# Stepwise mutation of a nanobody against a KfrA domain protein

The target is the KfrA N-terminal DNA-binding domain-containing protein of *Variovorax paradoxus*.

Target sequence: MDGYCRERASELAKRVCSVPTLRAAQTELAEAMKAHIDFGMARGRSWVAAELTESNERFGEVLHAGCPGLDAACLEPRYRARTASIVASTAALQREEMELQVKRERTRVETQRLAAEIAAMNQSARARPAPQVR

Starting nanobody, numbered sequentially along the chain: QVQLQESGGGVVGPGGSLRLACAFSGRTSNIIVMAWFRQTPGEERDFVAAIVLVLGFTSYGDFVEGRFTITRDNAKNTVNLQMNFLKPEDTADYYCAAELRKRRRRYEEYWGQGTQVTVSS

Predicted starting complex, target first:
Amino acid sequence: MDGYCRERASELAKRVCSVPTLRAAQTELAEAMKAHIDFGMARGRSWVAAELTESNERFGEVLHAGCPGLDAACLEPRYRARTASIVASTAALQREEMELQVKRERTRVETQRLAAEIAAMNQSARARPAPQVR
Amino acid sequence: QVQLQESGGGVVGPGGSLRLACAFSGRTSNIIVMAWFRQTPGEERDFVAAIVLVLGFTSYGDFVEGRFTITRDNAKNTVNLQMNFLKPEDTADYYCAAELRKRRRRYEEYWGQGTQVTVSS
Repeated sequence: MDGYCRERASELAKRVCSVPTLRAAQTELAEAMKAHIDFGMARGRSWVAAELTESNERFGEVLHAGCPGLDAACLEPRYRARTASIVASTAALQREEMELQVKRERTRVETQRLAAEIAAMNQSARARPAPQVR
Repeated sequence: QVQLQESGGGVVGPGGSLRLACAFSGRTSNIIVMAWFRQTPGEERDFVAAIVLVLGFTSYGDFVEGRFTITRDNAKNTVNLQMNFLKPEDTADYYCAAELRKRRRRYEEYWGQGTQVTVSS
């Protein structure tokens, strides 16, 4: 992320890197994107990075369409809205993982309870006298 | 279609260093993510490191603790994993993986055959 401003390949990058508040907004966006990727990679959702890459291409297009003069006052709220959207997406993934973990724990506990009941029934059946043959 | 070939595995003492390389060839322009994973027998695969090629982001598994660095060499079409301060716990088969965009929202996953890293006391 520190390299974003080292090479000024585009007019957008030049504008972002020349305005301190916009550079800060870009840094916050990059941090949110990295946190999203880190969460996905750690949970076996290894290809969230590909989806985020594709979405970032669309974000670039939206910026140029919405801010054709690349004014910092136009760009900054869009960067902050993008950051908020990514943070919300990460929170949604975290909630999904928590819900799955709760469901797995409920299933594990119920499975253990049923196994104990079956074991108890089998012990009781083994203790019973065999039926008499007539 | 993409081919991945790992190299650089071997045996090293604790605290030593190794540099793994993953050479990729074929339709490489669609590659979005290059990653390293590792696996020991009887355990689940662990995420080691990833680099998002267009965005430049790197990501590391928690156990890496700053000891490994993933880098890209565009001239050689390789992604490298520099591993420093190796511990016996780092002993595993290391796999290179690539995720490619086939078309919008359609991705394919390719894996190398692995390279063994052994850290012996």

All structures and binding outcomes described here are computed predictions, not measurements.

## 1. Phe57→Ile

Phe57, in the binder's CDR2, lies against the target's Met1, Ala30, Met33, Lys34 and Ile37. The Phe57→Ile mutant is predicted to bind more strongly, and it becomes the current lead.

Ile57 keeps only the contacts with Met33, Lys34 and Ile37. Nearby, the binder's Val54 gains a backbone hydrogen bond to target Arg8, while its Leu55 leaves target Thr53. A compact aliphatic group may fit this largely nonpolar patch better than a ring, even though it reaches fewer residues.

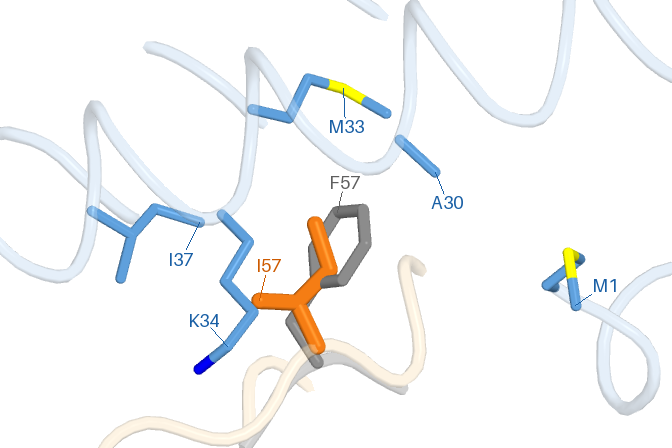
Phe57→Ile beside target Met1, Ala30, Met33, Lys34 and Ile37, with the old side chain gray, the new one orange and target residues blue. Dashes in these pictures mark polar contacts in a single prediction; the discussion ignores those that don't recur across predictions.

## 2. Val33→Trp, Val52→Thr and Arg105→Met

The binder's Val33 (CDR1) rests on target Ala49, its Val52 (CDR2) grazes Ile37, Ala49 and Thr53, and its Arg105 (CDR3) forms a backbone hydrogen bond with Glu54. Versus the current lead, this mutant is expected to be a far weaker binder, and it is discarded.

No reliable binding arrangement emerges. Tryptophan may be too large for the space over Ala49, but the swaps cannot be judged separately.

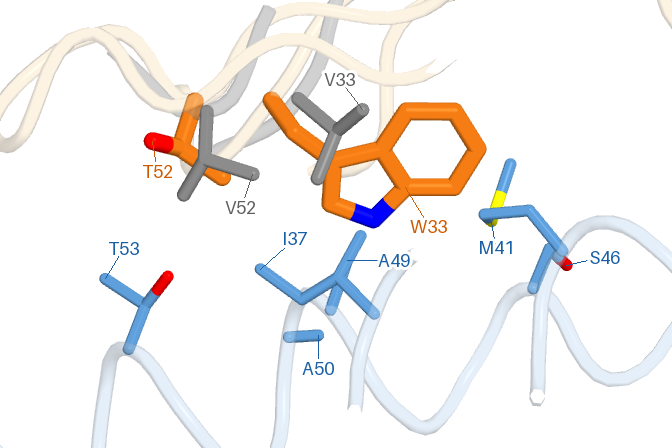
Val33→Trp and Val52→Thr with target Ile37, Met41, Ser46, Ala49, Ala50 and Thr53.

## 3. Val52→Leu

Here the binder's Val52, in light contact with target Ile37, Ala49 and Thr53, is replaced by leucine alone. Predicted binding is diminished, so valine stays.

Leu52 sits more fully against Ile37 and Ala49, so added contact is not necessarily a benefit. The larger side chain may crowd a space that valine fits adequately.

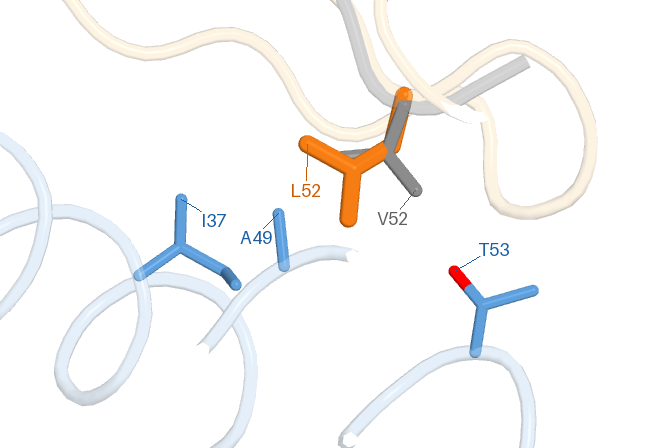
Val52→Leu with target Ile37, Ala49 and Thr53.

## 4. Val52→Ile, Val54→Tyr and Tyr107→Trp

Besides Val52, this mutant alters the binder's Val54, whose backbone bonds to target Arg8, and its CDR3 residue Tyr107, which covers Ala50 and Glu51 and hydrogen-bonds to Glu54. With these swaps, the modelled hold on the target loosens, and none is kept.

Ile52 meets Ile37 and Ala49, Tyr54 trades the Arg8 bond for contact with Thr53, and Trp107 covers the same residues without bonding to Glu54. The binder's Leu55 gains target Leu52 and Thr53. Lost hydrogen bonds or crowding at position 52 could each be responsible.

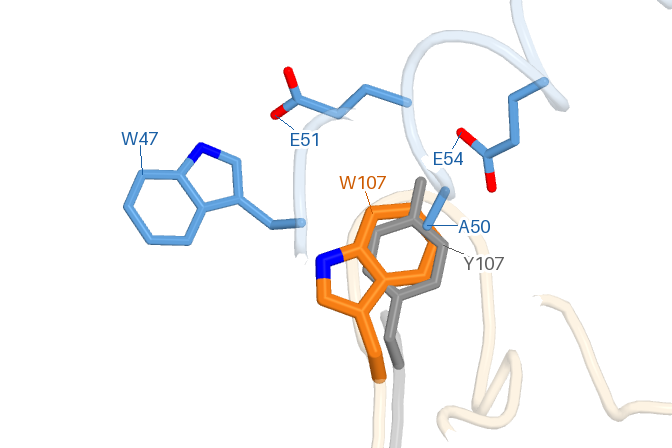
Tyr107→Trp with target Trp47, Ala50, Glu51 and Glu54.

## 5. Met34→Tyr

Met34, in the binder's CDR1, has no lasting contact with the target. The Met34→Tyr mutant is predicted to bind more strongly, and it takes over as the current lead.

Tyr34 also stays off the target, but CDR2 gains contacts: Val52 with target Ala49, Val54 with Thr53, and Leu55 with Leu52. This position usually faces a nanobody's core, so tyrosine may act indirectly by adjusting how the loops sit.

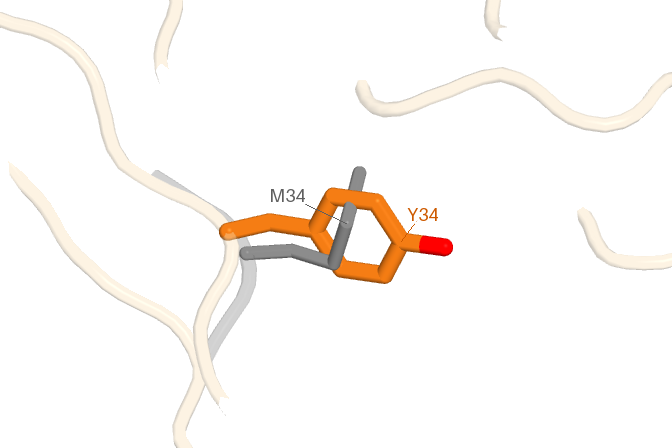
Met34→Tyr, with no target residue near enough to be drawn.

## 6. Ala50→Leu, Ser59→Tyr and Tyr107→Lys

The binder's Ala50 (CDR2) brushes target Met41, its Ser59 (CDR2) hydrogen-bonds to Asp38, and its Tyr107 engages Ala50, Glu51 and Glu54 of the target. Relative to the current lead, this mutant is computed to be a much weaker binder, and it is set aside.

The prediction yields no trustworthy complex. Enlarging two small residues could obstruct the approach to Met41 and break the Asp38 bond, although losing the aromatic ring at 107 may also contribute.

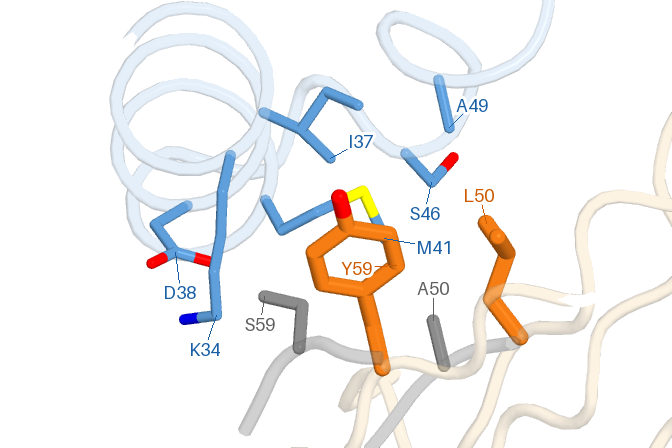
Ser59→Tyr and Ala50→Leu with target Lys34, Ile37, Asp38, Met41, Ser46 and Ala49.

## 7. Arg105→Gly

This mutant removes the side chain of the binder's Arg105, which bonds to target Glu54 through its backbone. Predicted binding is essentially unaffected, and the current lead stands.

Gly105 preserves the bond, which needs no side chain and plausibly explains the tolerance. The binder's Ile32 loses contact with target Thr53, and its Tyr107 with Glu51, at no evident cost.

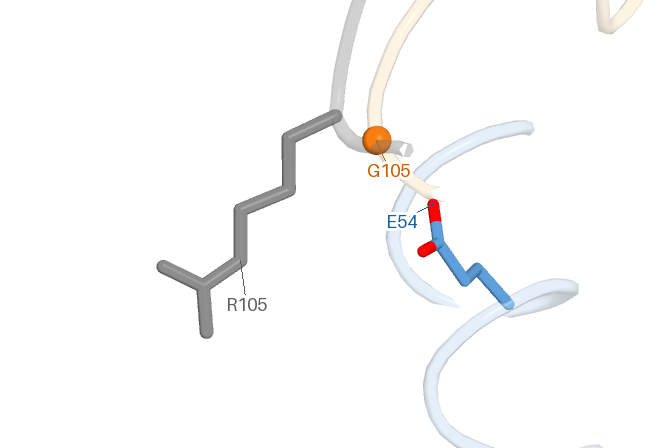
Arg105→Gly with target Glu54.

## 8. Arg106→Asp

Arg106, in the binder's CDR3, makes no persistent target contact. With Arg106→Asp, the computed hold on the target is about the same, and the swap is not adopted at this step.

Asp106 likewise stays clear, while the binder's Arg104 gains a salt bridge to target Glu54. The charge reversal is probably tolerated because it lies outside the contact surface.

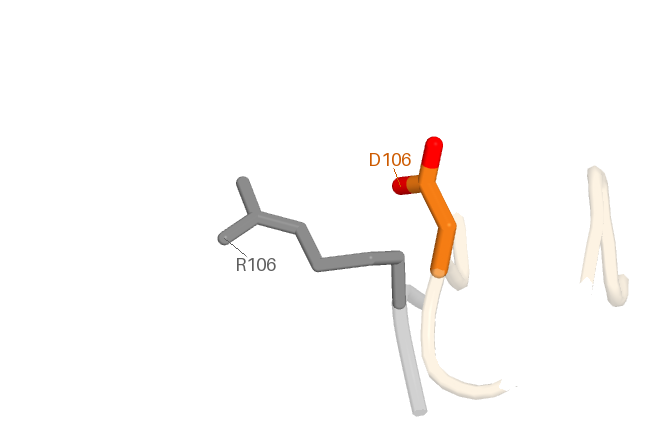
Arg106→Asp, with no target residue within drawing range.

## 9. Ile32→Val, Arg106→Asp and Glu108→Phe

The binder's Ile32 (CDR1) lies on target Ala50 and Thr53, whereas its Arg106 and Glu108 (CDR3) have no steady partners. This mutant is expected to bind more strongly, and all three swaps enter the current lead.

Val32 keeps both contacts, Asp106 skims target Ser46 and Trp47, and Phe108 settles against Met41 and Ser46. The binder's Arg105 gives up its Glu54 bond to lie along Trp47 and form a salt bridge with Glu51. Its Arg101 loses packing against Glu54, and its Arg104 no longer sits near the like-charged target Arg58.

An aromatic ring against methionine is an attractive explanation, particularly as Arg106→Asp alone was neutral. Phe108 is never tested alone, however, so the credit belongs to the combination.

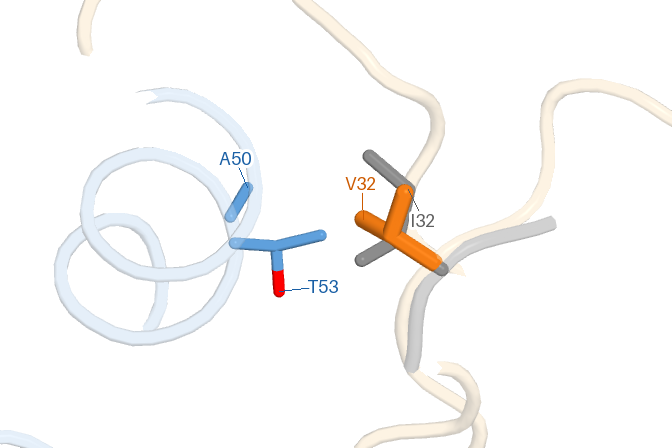
Ile32→Val with target Ala50 and Thr53.

## 10. Ile57→Gln

The binder's Ile57 contacts target Met33, Lys34 and Ile37. Against the current lead, the Ile57→Gln mutant is predicted to be a far weaker binder, so isoleucine is retained.

Gln57 hydrogen-bonds to the backbone of target Ala30 and still meets Lys34 and Ile37, but it loses Met33. The binder's Leu55 also leaves Thr53. The new bond apparently cannot repay the cost of placing a polar amide on a hydrophobic patch.

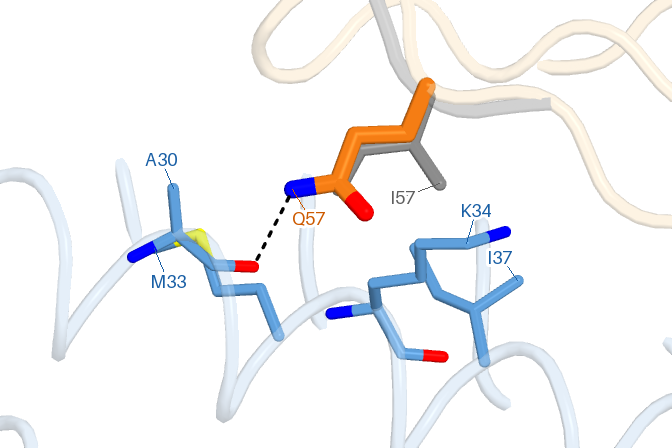
Ile57→Gln with target Ala30, Met33, Lys34 and Ile37.

## 11. Val32→Pro, Leu53→Pro and Ile57→Leu

These swaps affect the binder's Val32, on target Ala50 and Thr53, its Leu53 (CDR2), which has no stable contact, and its Ile57, on Met33, Lys34 and Ile37. Binding is predicted to be diminished, and the mutant is dropped.

Pro32 and Leu57 keep their predecessors' partners, and Pro53 gains none. Elsewhere, the binder's Val33, Lys102 and Arg104 reach target Ala50, Glu54 and Trp47 respectively, but its Val52 loses Ile37 and Ala49, and its Leu55 loses Thr53. Proline's constrained backbone may distort the loops, though a poorer fit of leucine cannot be excluded.

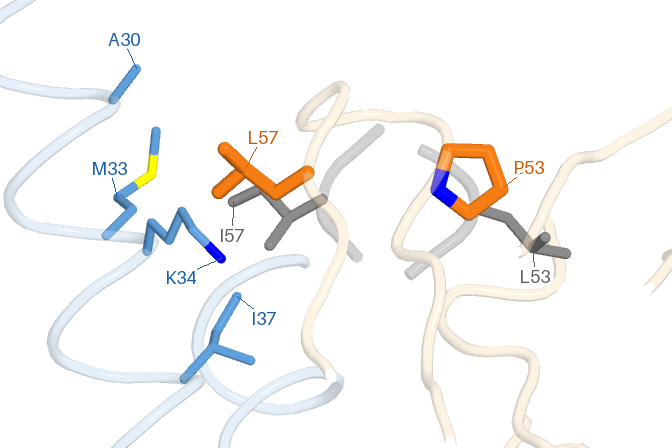
Ile57→Leu and Leu53→Pro with target Ala30, Met33, Lys34 and Ile37.

## 12. Glu109→Gln

Glu109, in the binder's CDR3, has no regular partner on the target. With Glu109→Gln, the predicted hold is effectively unchanged, and the current lead remains.

Gln109 also makes no steady contact, so the charge here probably matters little. The binder's Arg105 loses its packing against target Glu51 without apparent penalty.

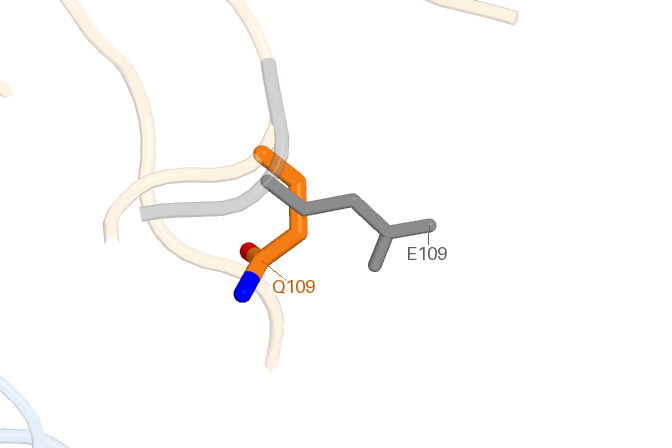
Glu109→Gln, with no target residue close enough to appear.

## 13. Tyr107→Leu

In the current lead, the binder's Tyr107 only grazes target Ser46. The Tyr107→Leu mutant is predicted to bind about as strongly, and it is not carried forward.

Leu107 touches Ser46 just as lightly, and the binder's Arg105 again loses packing against target Glu51. Having left its earlier site by Glu54, position 107 seems no longer to need a ring or a hydroxyl.

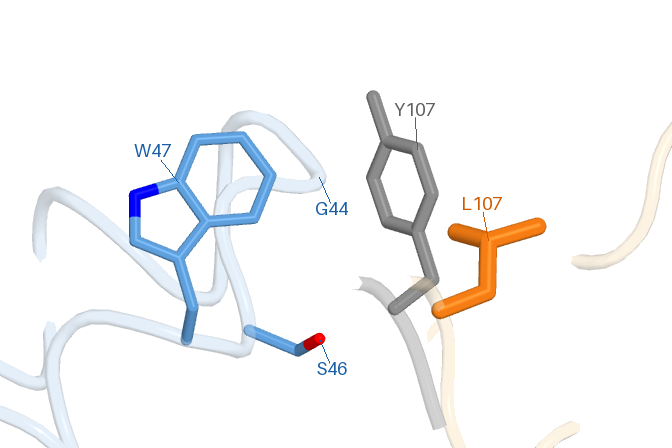
Tyr107→Leu with target Gly44, Ser46 and Trp47.

## 14. Leu55→Gln, Ile57→Trp and Arg101→Asp

The binder's Leu55 (CDR2) nestles among target Met33, Leu52, Thr53 and Asn56, its Ile57 covers Met33, Lys34 and Ile37, and its Arg101 (CDR3) forms a salt bridge with Glu57. Compared with the current lead, this mutant is expected to be a much weaker binder, and it is rejected.

No dependable docked structure is obtained. Each swap is a plausible cause: glutamine brings polarity to a mostly nonpolar site, tryptophan adds bulk where phenylalanine was already less favored, and aspartate would repel Glu57.

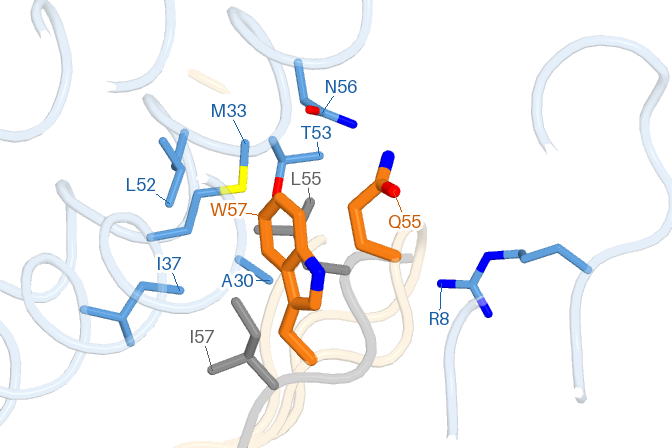
Ile57→Trp and Leu55→Gln with target Arg8, Ala30, Met33, Ile37, Leu52, Thr53 and Asn56.

## 15. Arg105→Lys

Here lysine replaces the binder's Arg105, which lies against target Trp47 and Glu51 and forms a salt bridge with the latter. Modelled binding is largely unaffected, and arginine stays.

Lys105 lacks the salt bridge and only brushes Trp47, while the binder's Glu99 shifts from target Ala50 to Ser46. As with glycine earlier, the side chain at 105 appears to contribute little.

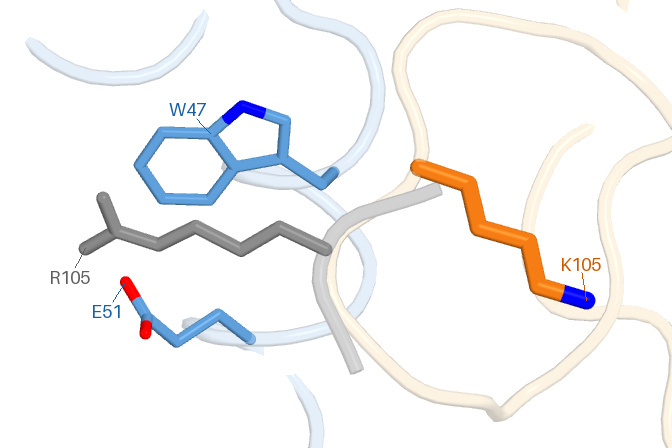
Arg105→Lys with target Trp47 and Glu51.

## The resulting design

The best design is mutant 9, which carries Ile32→Val, Met34→Tyr, Phe57→Ile, Arg106→Asp and Glu108→Phe. It is predicted to bind far better than the starting nanobody, although its modelled interface is only moderately confident.

Final sequence: QVQLQESGGGVVGPGGSLRLACAFSGRTSNIVVYAWFRQTPGEERDFVAAIVLVLGITSYGDFVEGRFTITRDNAKNTVNLQMNFLKPEDTADYYCAAELRKRRRDYFEYWGQGTQVTVSS

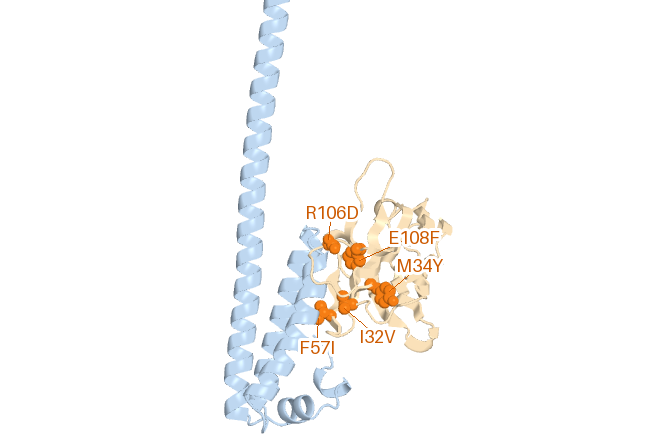
The whole final complex, with the target pale blue, the binder pale orange and side chains that differ from the start shown as orange spheres.

## What the target wants from a binder

The predictions favor compact hydrophobic side chains on the target's helical surface. The clearest case is binder position 57, where isoleucine on target Met33, Lys34 and Ile37 outperforms both phenylalanine and glutamine. The binder's Leu55 extends this patch to Leu52 and Thr53, while its valines at 32, 33, 52 and 54 cover Ile37, Ala49, Ala50 and Thr53. Its Phe108 and framework Phe47 lie against target Met41, and Tyr34 appears to help indirectly.

The favored design also keeps polar links from binder Ser59 to target Asp38 and from Arg101 to Glu57, with backbone hydrogen bonds from Val54 to Arg8 and Thr58 to Lys34. None of these is tested in isolation. Binder positions 105, 106, 107 and 109 tolerate the single swaps tried.

The predictions argue against a polar residue at binder position 57 and against enlarging Val52. On the weaker evidence of combined swaps, they also disfavor bulk at 33, 50 and 59, proline at 32 and 53, polarity at 55, and an acidic residue at 101.